Target: DUF5615 domain-containing protein from Nitrososphaerota

Target sequence: MKILVDEMYEGYDDKLKEKGFANVESVKKLINSGMKLTSDFSVLNYARDNNMILVTADVENIKGCIENNMPCVAVSKTIVLETIVQELEKLKNDC

Starting binder: GRVVMIADNVEDFKEFVSLIAEAAEKAGIKEIEVKLVKSDSKSIRWEITFSDGRRFSLVFPDPKYKVRLWIENGKLRYKIENN

Folding the sequences together gives this model.
């Protein structure tokens, strides 16, 4: 499984890797490396094109995942990492 | 793909329910199934399935509240009460 953490979850890519998720990318790190992921729907398009599960608290990105039948973990901004890990493990078994 | 929604507060729970309801309305969904999967001291979890095959998991991981979610007249309804 491939995971993309949205900009508001900077650092969670490293934390998820520590929890055993090998294929995790960060929108923030991709932007810092020169990728143009700041336009409307650019994050959604990147996740779709690369077959990634998007982890996000952004309402517009959540709506985009729903409308385009894209896999997503939509979270409250304050959600505990352990809960995200548990839900990702459940999705791993579905895939 | 499955959309998993994790709301740790009432405001986000209301927002996530609204997003599911809006998606159903936009797509003209006629049947919505809501199934309570888990309700214990750690979390409350529902599975929501649209007749077009889209699936949602809605998780409320801090059960300070008694939360109910059901279908009434084809529409998604909820009630939130203090424990």
């Amino acid at each position: 499984m491939k995971i993309l953490v949205d900009e508001m979850y900077e650092g969670y890519d490293d934390k998820l890797k520590e929890k055993g998720f090998a294929n995790v990318e960060s929108v923030k790190k991709l932007i810092n490396s020169g990728m143009k992921l700041t336009s409307d729907f650019s994050v959604l398009n990147y996740a779709r094109d690369n077959n990634m599960i998007l982890v996000t608290a952004d309402v517009e990105n959540i709506k985009g995942c729903i409308e385009n039948n894209m896999p997503c973990v939509a979270v409250s901004k304050t959600i505990v990492l352990e809960t995200i890990v548990q839900e990702l493990e459940k999705l791993k078994n579905d895939c | 793909g499955r959309v998993v929604m994790i709301a740790d507060n009432v405001e986000d729970f209301k927002e996530f329910v609204s997003l599911i309801a809006e998606a159903a309305e936009k797509a003209g969904i006629k049947e919505i199934e809501v199934k309570l999967v888990k309700s214990d001291s750690k979390s409350i979890r529902w599975e929501i399935t649209f007749s077009d095959g889209r699936r949602f998991s809605l998780v409320f991981p801090d059960p300070k509240y008694k939360v109910r979610l059901w279908i009434e007249n084809g529409k998604l309804r909820y009630k939130i009460e203090n424990n």

Nothing was measured at the bench; all structures and effects on binding were predicted by a model.

## Round 1

The substitutions p.Met5Val/p.Ala7Asn altered the binder's first strand, where Met5 lay against target Ile66 and Ala74, and Ala7 grazed target Ser76. The predicted verdict on this variant was an impaired binder, so the starting design remained the parent. Val5 only brushed Ala74, and Asn7 gained nothing. Valine was probably too short to cover this nonpolar patch.

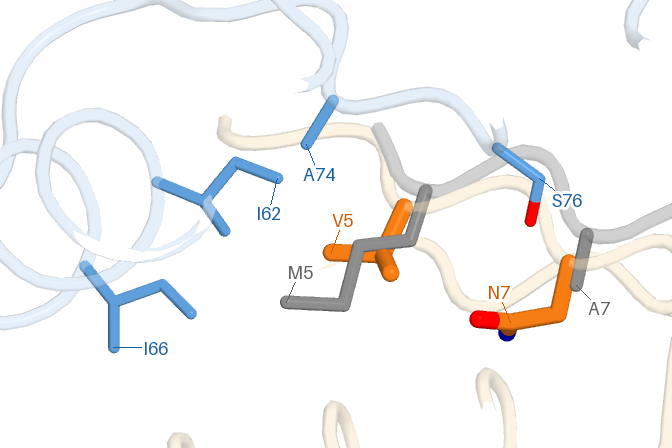
Binder p.Met5Val/p.Ala7Asn, with old side chains in gray, new ones in orange, and target Ile62, Ile66, Ala74 and Ser76 in blue. The close-ups each come from a single predicted structure, whose polar contacts are dashed; the discussion ignores those that don't recur across predictions.

## Round 2

In p.Arg2Lys/p.Met5Phe, binder Met5 changed alongside Arg2, which paired with the backbone of target Cys72, touched Leu91 and formed a salt bridge with Asp94. Per the model, the pair probably enhanced recognition of the target, and it became the parent. Lys2 preserved arginine's contacts, while Phe5 reached target Ile62 as well as Ile66 and Ala74. Broader coverage by the ring was the likely benefit, though neither substitution was tested alone.

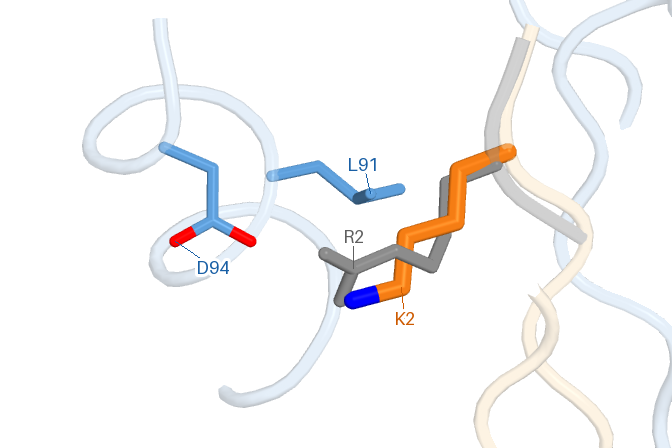
Binder p.Arg2Lys beside target Leu91 and Asp94.

## Round 3

With p.Phe5Tyr/p.Leu19Ile, the binder's new ring gained a hydroxyl, and helical Leu19, which met target Val59, Ile62 and Lys63, was replaced. Predicted binding suffered greatly, and the parent stood. Tyr5 lost target Ile66, and Ile19 merely skimmed Val59 and Ile66. A polar hydroxyl and a side chain branched closer to the backbone may each have disturbed the hydrophobic fit.

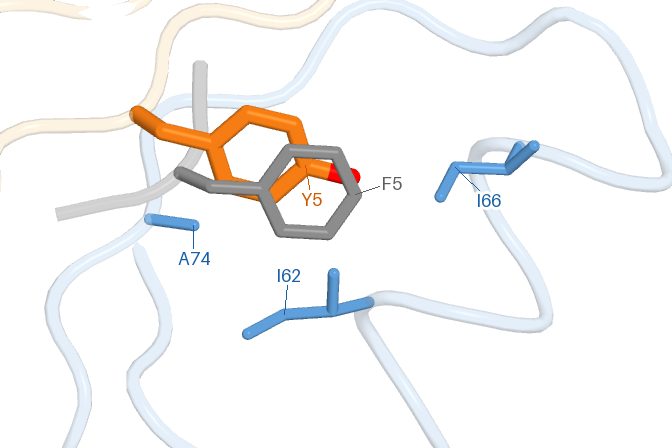
Binder p.Phe5Tyr among target Ile62, Ile66 and Ala74.

## Round 4

The next entry was p.Asn9Leu/p.Phe16Leu. Binder Asn9 lightly touched target Ser76 and Thr78, while Phe16 rested on Ala74 and Val75. The computed verdict was a severely impaired binder, which was dropped. The model could not place it reliably on the target, leaving no contacts to interpret. Loss of aromatic bulk at position 16 was one possible cause.

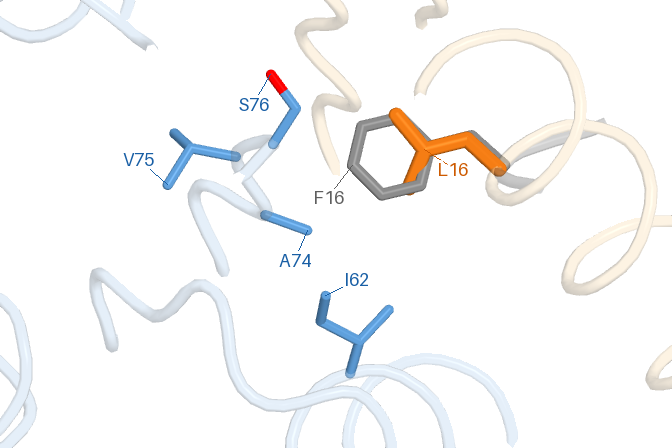
Binder p.Phe16Leu with target Ile62, Ala74, Val75 and Ser76.

## Round 5

The pair p.Phe5Leu/p.Asp8Trp replaced the binder's Phe5 ring and Asp8, which hydrogen-bonded to target Ser76 and Thr78 and leaned on Ile79. According to the model, this probably impaired recognition, and the parent was kept. Leu5 retained only target Ile66, and Trp8 lay against Val75 without any of aspartate's hydrogen bonds. Either loss could have mattered.

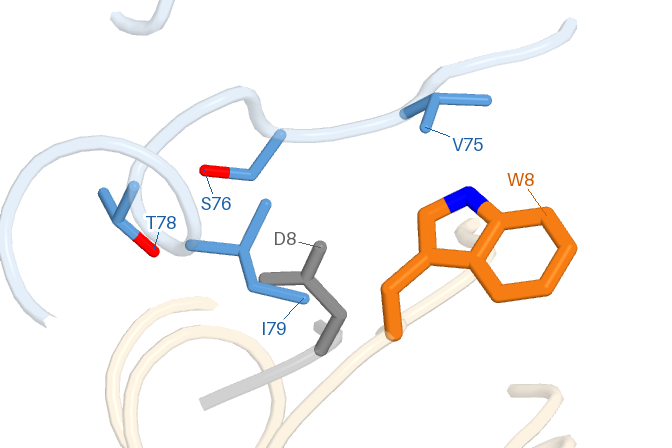
Binder p.Asp8Trp near target Val75, Ser76, Thr78 and Ile79.

## Round 6

A single substitution, p.Leu19Met, changed the binder residue facing target Val59, Ile62 and Lys63. Modelled binding was essentially unaffected, and the parent kept leucine. Met19 held Val59 and Ile62 but not Lys63, suggesting that a flexible hydrophobic chain could do much the same job.

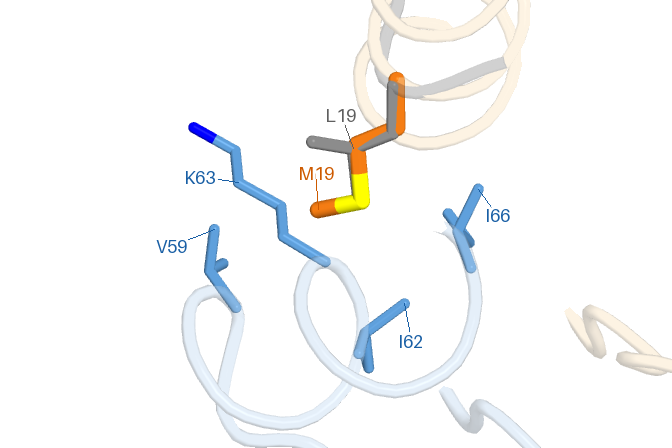
Binder p.Leu19Met with target Val59, Ile62, Lys63 and Ile66.

## Round 7

In p.Ala7Gly/p.Arg54Phe, the binder gave up Ala7, at the fringe of target Ser76, and Arg54, hydrogen-bonded to the backbone of target Ile66. The prediction was a much poorer binder, and the parent stayed. No trustworthy arrangement of the complex emerged. Glycine may have loosened the first strand, and a phenylalanine side chain cannot donate arginine's hydrogen bond, but the cause remained uncertain.

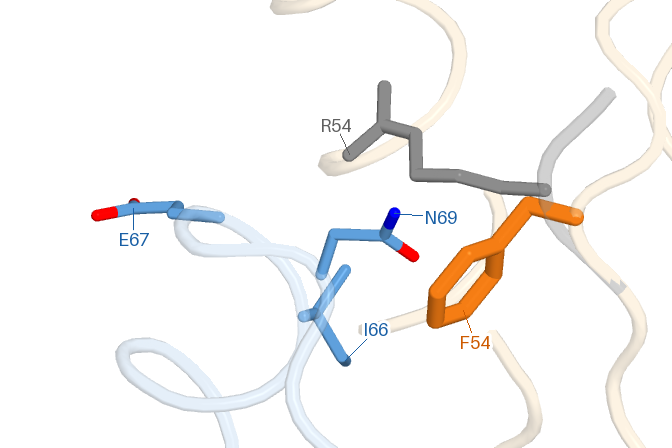
Binder p.Arg54Phe with target Ile66, Glu67 and Asn69.

## Round 8

Next came p.Lys30Phe/p.Arg45Glu. Binder Lys30 had no lasting target contact; Arg45 formed a salt bridge with target Glu87 while sitting near the like-charged Lys90. Per the model, recognition probably stayed intact, and the parent was unchanged. Phe30 remained unengaged, while Glu45 bridged to Lys90 and sat near Glu87. Swapping the attractive and repulsive partners plausibly came out even.

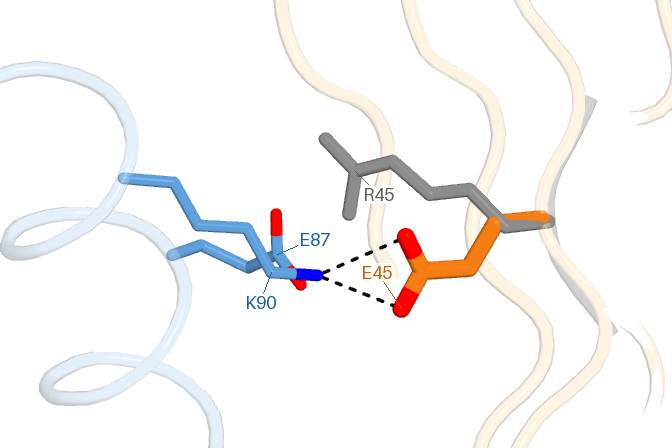
Binder p.Arg45Glu beside target Glu87 and Lys90.

## Round 9

The substitutions p.Lys2Tyr/p.Ala7Ser replaced binder Lys2, which met target Cys72, Leu91 and Asp94, and Ala7, just within reach of Ser76. Predicted binding suffered, so neither was kept. Tyr2 retained Cys72 and Leu91 but lost the Asp94 salt bridge, and Ser7 made only glancing contacts. Binder Gly1 also lost its backbone pairing with target Asn69, and Val3 left Cys65. Since the bridge had vanished harmlessly in round 8, this wider disturbance seemed the likelier cause.

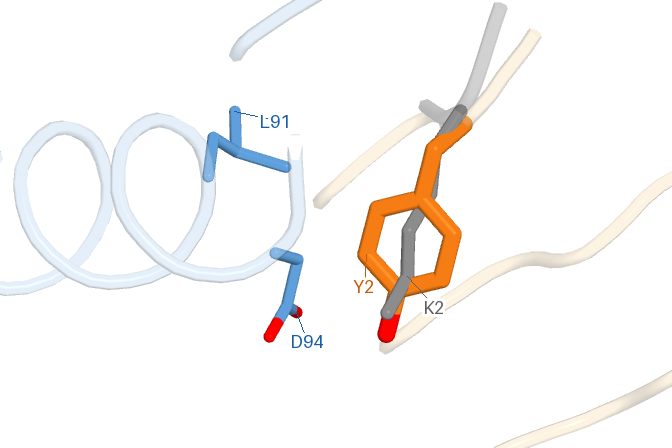
Binder p.Lys2Tyr near target Leu91 and Asp94.

## Round 10

This entry was p.Gly1Trp/p.Arg45Ile. Binder Gly1 hydrogen-bonded through its backbone to target Asn69, and Arg45 paired with target Glu87. The modelled verdict was an impaired binder, and the parent held. Trp1 lay on target Asn69 and Pro71 without those hydrogen bonds, while Ile45 scarcely reached Glu87 and Lys90. The new packing apparently did not repay the lost polar interactions.

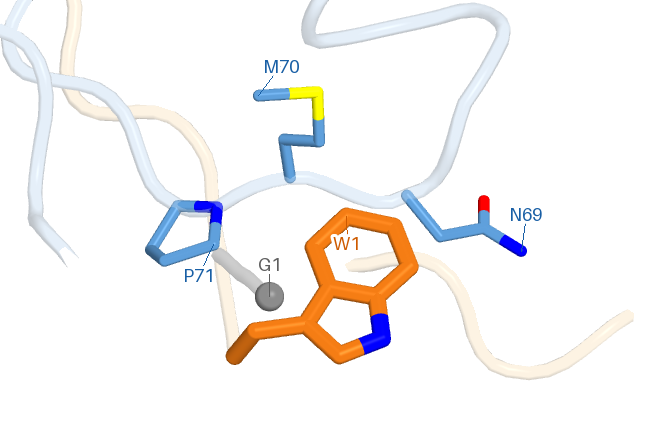
Binder p.Gly1Trp with target Asn69, Met70 and Pro71.

## Round 11

The pair p.Phe5Tyr/p.Glu15Tyr changed binder Phe5, spanning target Ile62, Ile66 and Ala74, and Glu15, which grazed Val59. The model indicated probably weaker recognition, and the variant was set aside. Tyr15 settled against Val59, but Tyr5 again lost Ile66, and binder Phe16 came away from target Ala74 and Val75. As in round 3, the hydroxyl at position 5 was suspect but not isolated.

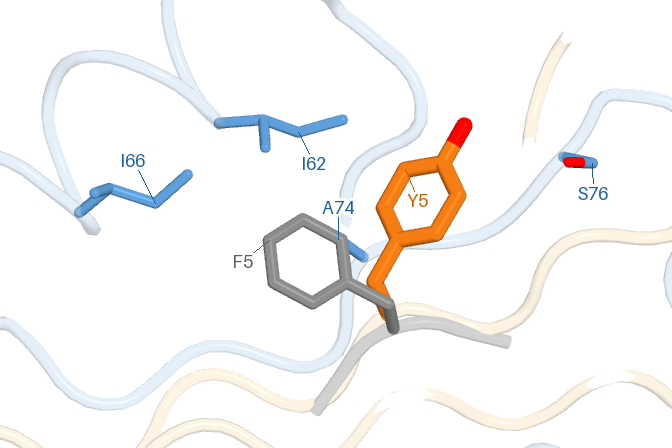
Binder p.Phe5Tyr beside target Ile62, Ile66, Ala74 and Ser76.

## Round 12

Next was p.Val4Thr/p.Glu33Lys. Binder Val4 paired through its backbone with target Cys72 and Ala74 and touched Glu87 and Leu91; Glu33 had no regular target partner. Computed binding improved, and this became the parent. Thr4 kept the backbone bonds but lost valine's packing, Lys33 stayed unengaged, and binder Lys2 lost target Leu91 and Asp94. The contacts did not explain the gain.

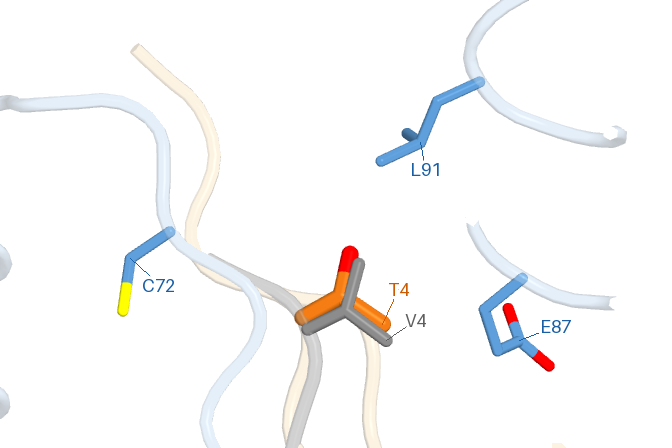
Binder p.Val4Thr with target Cys72, Glu87 and Leu91.

## Round 13

In p.Glu15Leu/p.Arg54Glu, the binder changed at Glu15, on the edge of target Val59, and Arg54, bonded to the target's Ile66 backbone. The predicted verdict was a poorer binder, which was not carried forward. Leu15 remained marginal, Glu54 lost the hydrogen bond, and binder Gly1 lost its bonds to target Asn69. A carboxylate cannot donate to a backbone carbonyl, which may have contributed.

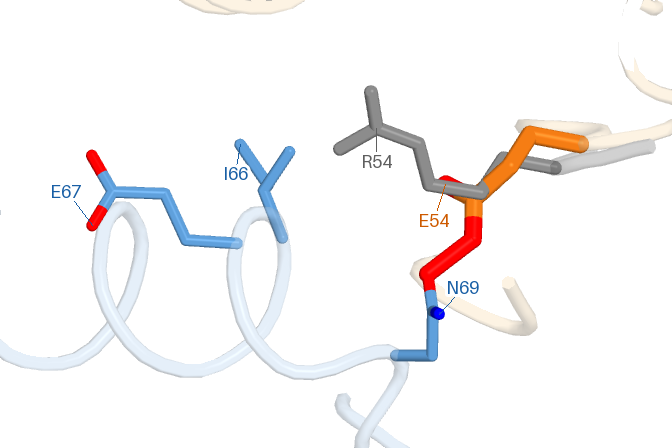
Binder p.Arg54Glu near target Ile66, Glu67 and Asn69.

## Round 14

The lone substitution p.Pro61Glu replaced a binder loop proline resting on target Thr83. Per the model, it probably enhanced recognition, and it joined the parent. Glu61 hydrogen-bonded to Thr83; elsewhere, binder Thr4 gained target Glu87, while Ile6 lost Val73 and Ile79. The gain belonged to this substitution, plausibly because a carboxylate suited the threonine hydroxyl.

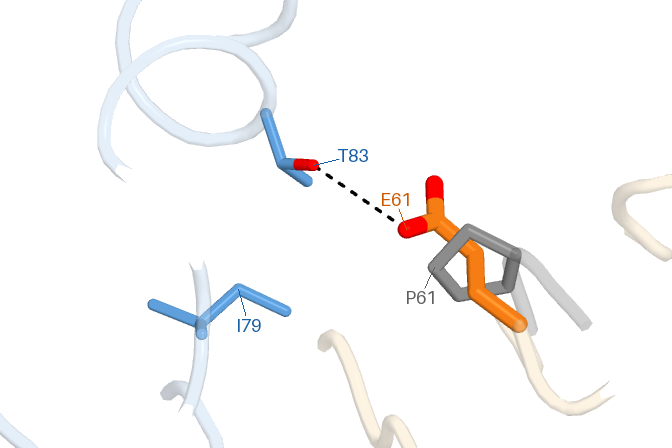
Binder p.Pro61Glu beside target Ile79 and Thr83.

## Round 15

With p.Thr4Val/p.Leu58Ala, binder Thr4, in contact with target Cys72, Ala74 and Glu87, reverted to valine, and Leu58, with no persistent target contact, was shortened. Predicted binding suffered, and the parent remained. Val4 regained target Leu91, but binder Asp8 and Glu61 lost hydrogen bonds to target Ile79 and Thr83, respectively. Trimming Leu58 may have unsettled the binder's fold, though its effect was inseparable from the reversion.

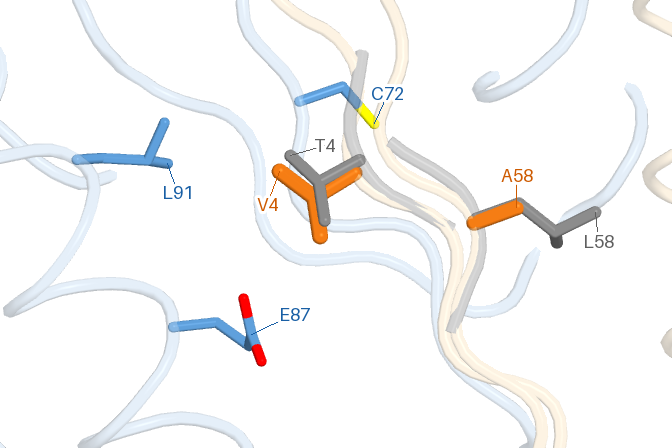
Binder p.Thr4Val/p.Leu58Ala with target Cys72, Glu87 and Leu91.

## Round 16

The entry p.Val3His/p.Glu15Leu replaced binder Val3, nestled among target Cys65, Ile66 and Cys72, and Glu15, which brushed Val59. The computed verdict was a greatly impaired binder, and it was discarded. His3 lost Cys65 but reached target Asn69 and bonded to the Met70 backbone. Leu15 engaged Val59 as binder Leu19 left it, and the Glu61 bond to target Thr83 disappeared. The larger, polar histidine may have fitted valine's nonpolar niche poorly.

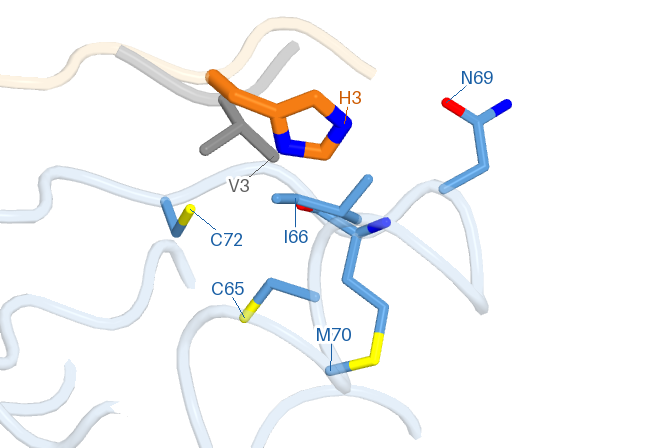
Binder p.Val3His among target Cys65, Ile66, Asn69, Met70 and Cys72.

## Round 17

The pair p.Glu22Arg/p.Arg45Gln changed binder Glu22, faintly touching target Lys63, and Arg45, bridged to Glu87 and lying against Lys90. By the model's account, recognition probably fell sharply, so the parent stood. Arg22 found no stable partner, and Gln45 hydrogen-bonded to Lys90 with no salt bridge. Losing that bridge, or placing positive charge near Lys63, could have been responsible.

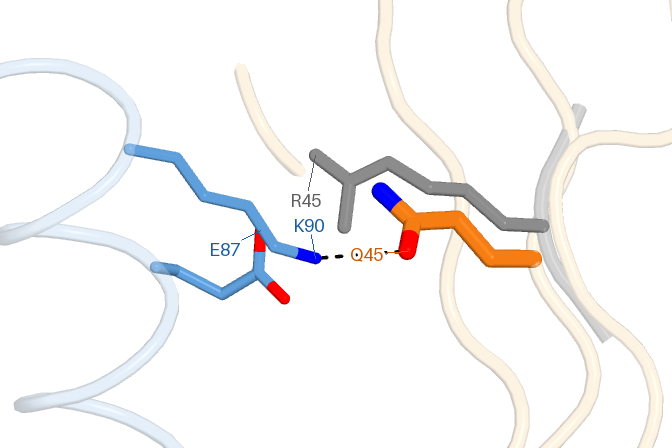
Binder p.Arg45Gln with target Glu87 and Lys90.

## Round 18

Next came p.Ile6Thr/p.Asp8Met. Binder Ile6 paired with the backbone of target Ala74 and Ser76 and contacted Val75, Thr83 and Glu87; Asp8 hydrogen-bonded to target Ser76, Thr78 and Ile79. Modelled binding suffered heavily, and neither was kept. Thr6 preserved the backbone pairing but lost Val75 and Glu87, while Met8 lay along the target without side-chain hydrogen bonds. Both positions had probably received the opposite of the chemistry their surroundings favored.

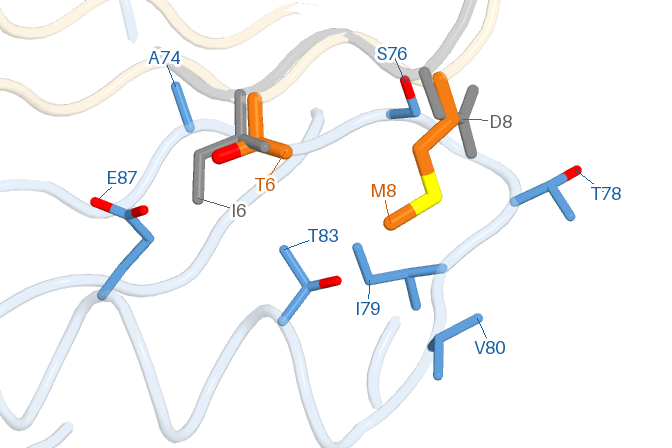
Binder p.Ile6Thr/p.Asp8Met near target Ala74, Ser76, Thr78, Ile79, Thr83 and Glu87.

## Final design

The best design was the parent from round 14, carrying p.Arg2Lys/p.Val4Thr/p.Met5Phe/p.Glu33Lys/p.Pro61Glu. It was predicted to bind far better than the start, with a confidently modelled interface.

Final binder: GKVTFIADNVEDFKEFVSLIAEAAEKAGIKEIKVKLVKSDSKSIRWEITFSDGRRFSLVFEDPKYKVRLWIENGKLRYKIENN

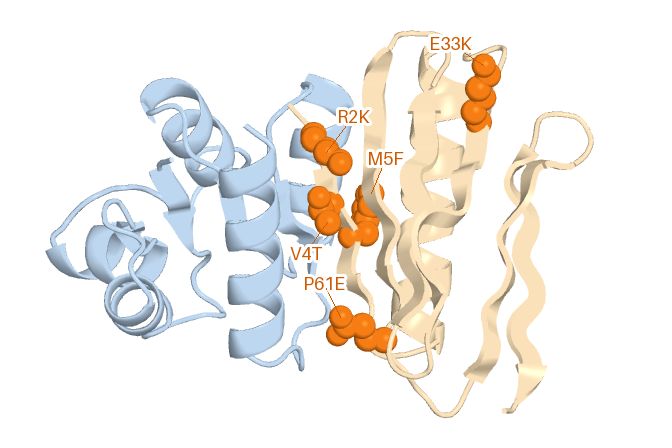
The whole final complex, with the target in pale blue, the binder in pale orange, and side chains that differ from the start as orange spheres.

## What the predictions favored

The predictions favored a binder whose residues 2, 4 and 6 paired backbone to backbone with target Cys72, Ala74 and Ser76. Nonpolar side chains flanked that pairing: a compact Val3, Phe5 across target Ile62, Ile66 and Ala74, and Ile6 against Val75. The binder's helix added Phe16 and either leucine or methionine at position 19.

Around this core, they favored polar partners: binder Gly1 for target Asn69, Asp8 for the target loop from Ser76 to Ile79, Arg54 for the Ile66 backbone, and Glu61 for Thr83. Binder position 45 accepted either charge, bridging to target Glu87 or Lys90. Binder Asp12, Lys26 and Phe56 also met the target but were never varied.

The predictions disfavored variants with tyrosine or smaller aliphatic residues at binder position 5, polar residues at 3 or 6, an uncharged residue at 45, or replacements for Asp8, Phe16 or Arg54. These cautions all came from paired substitutions, so each position's share remained an inference.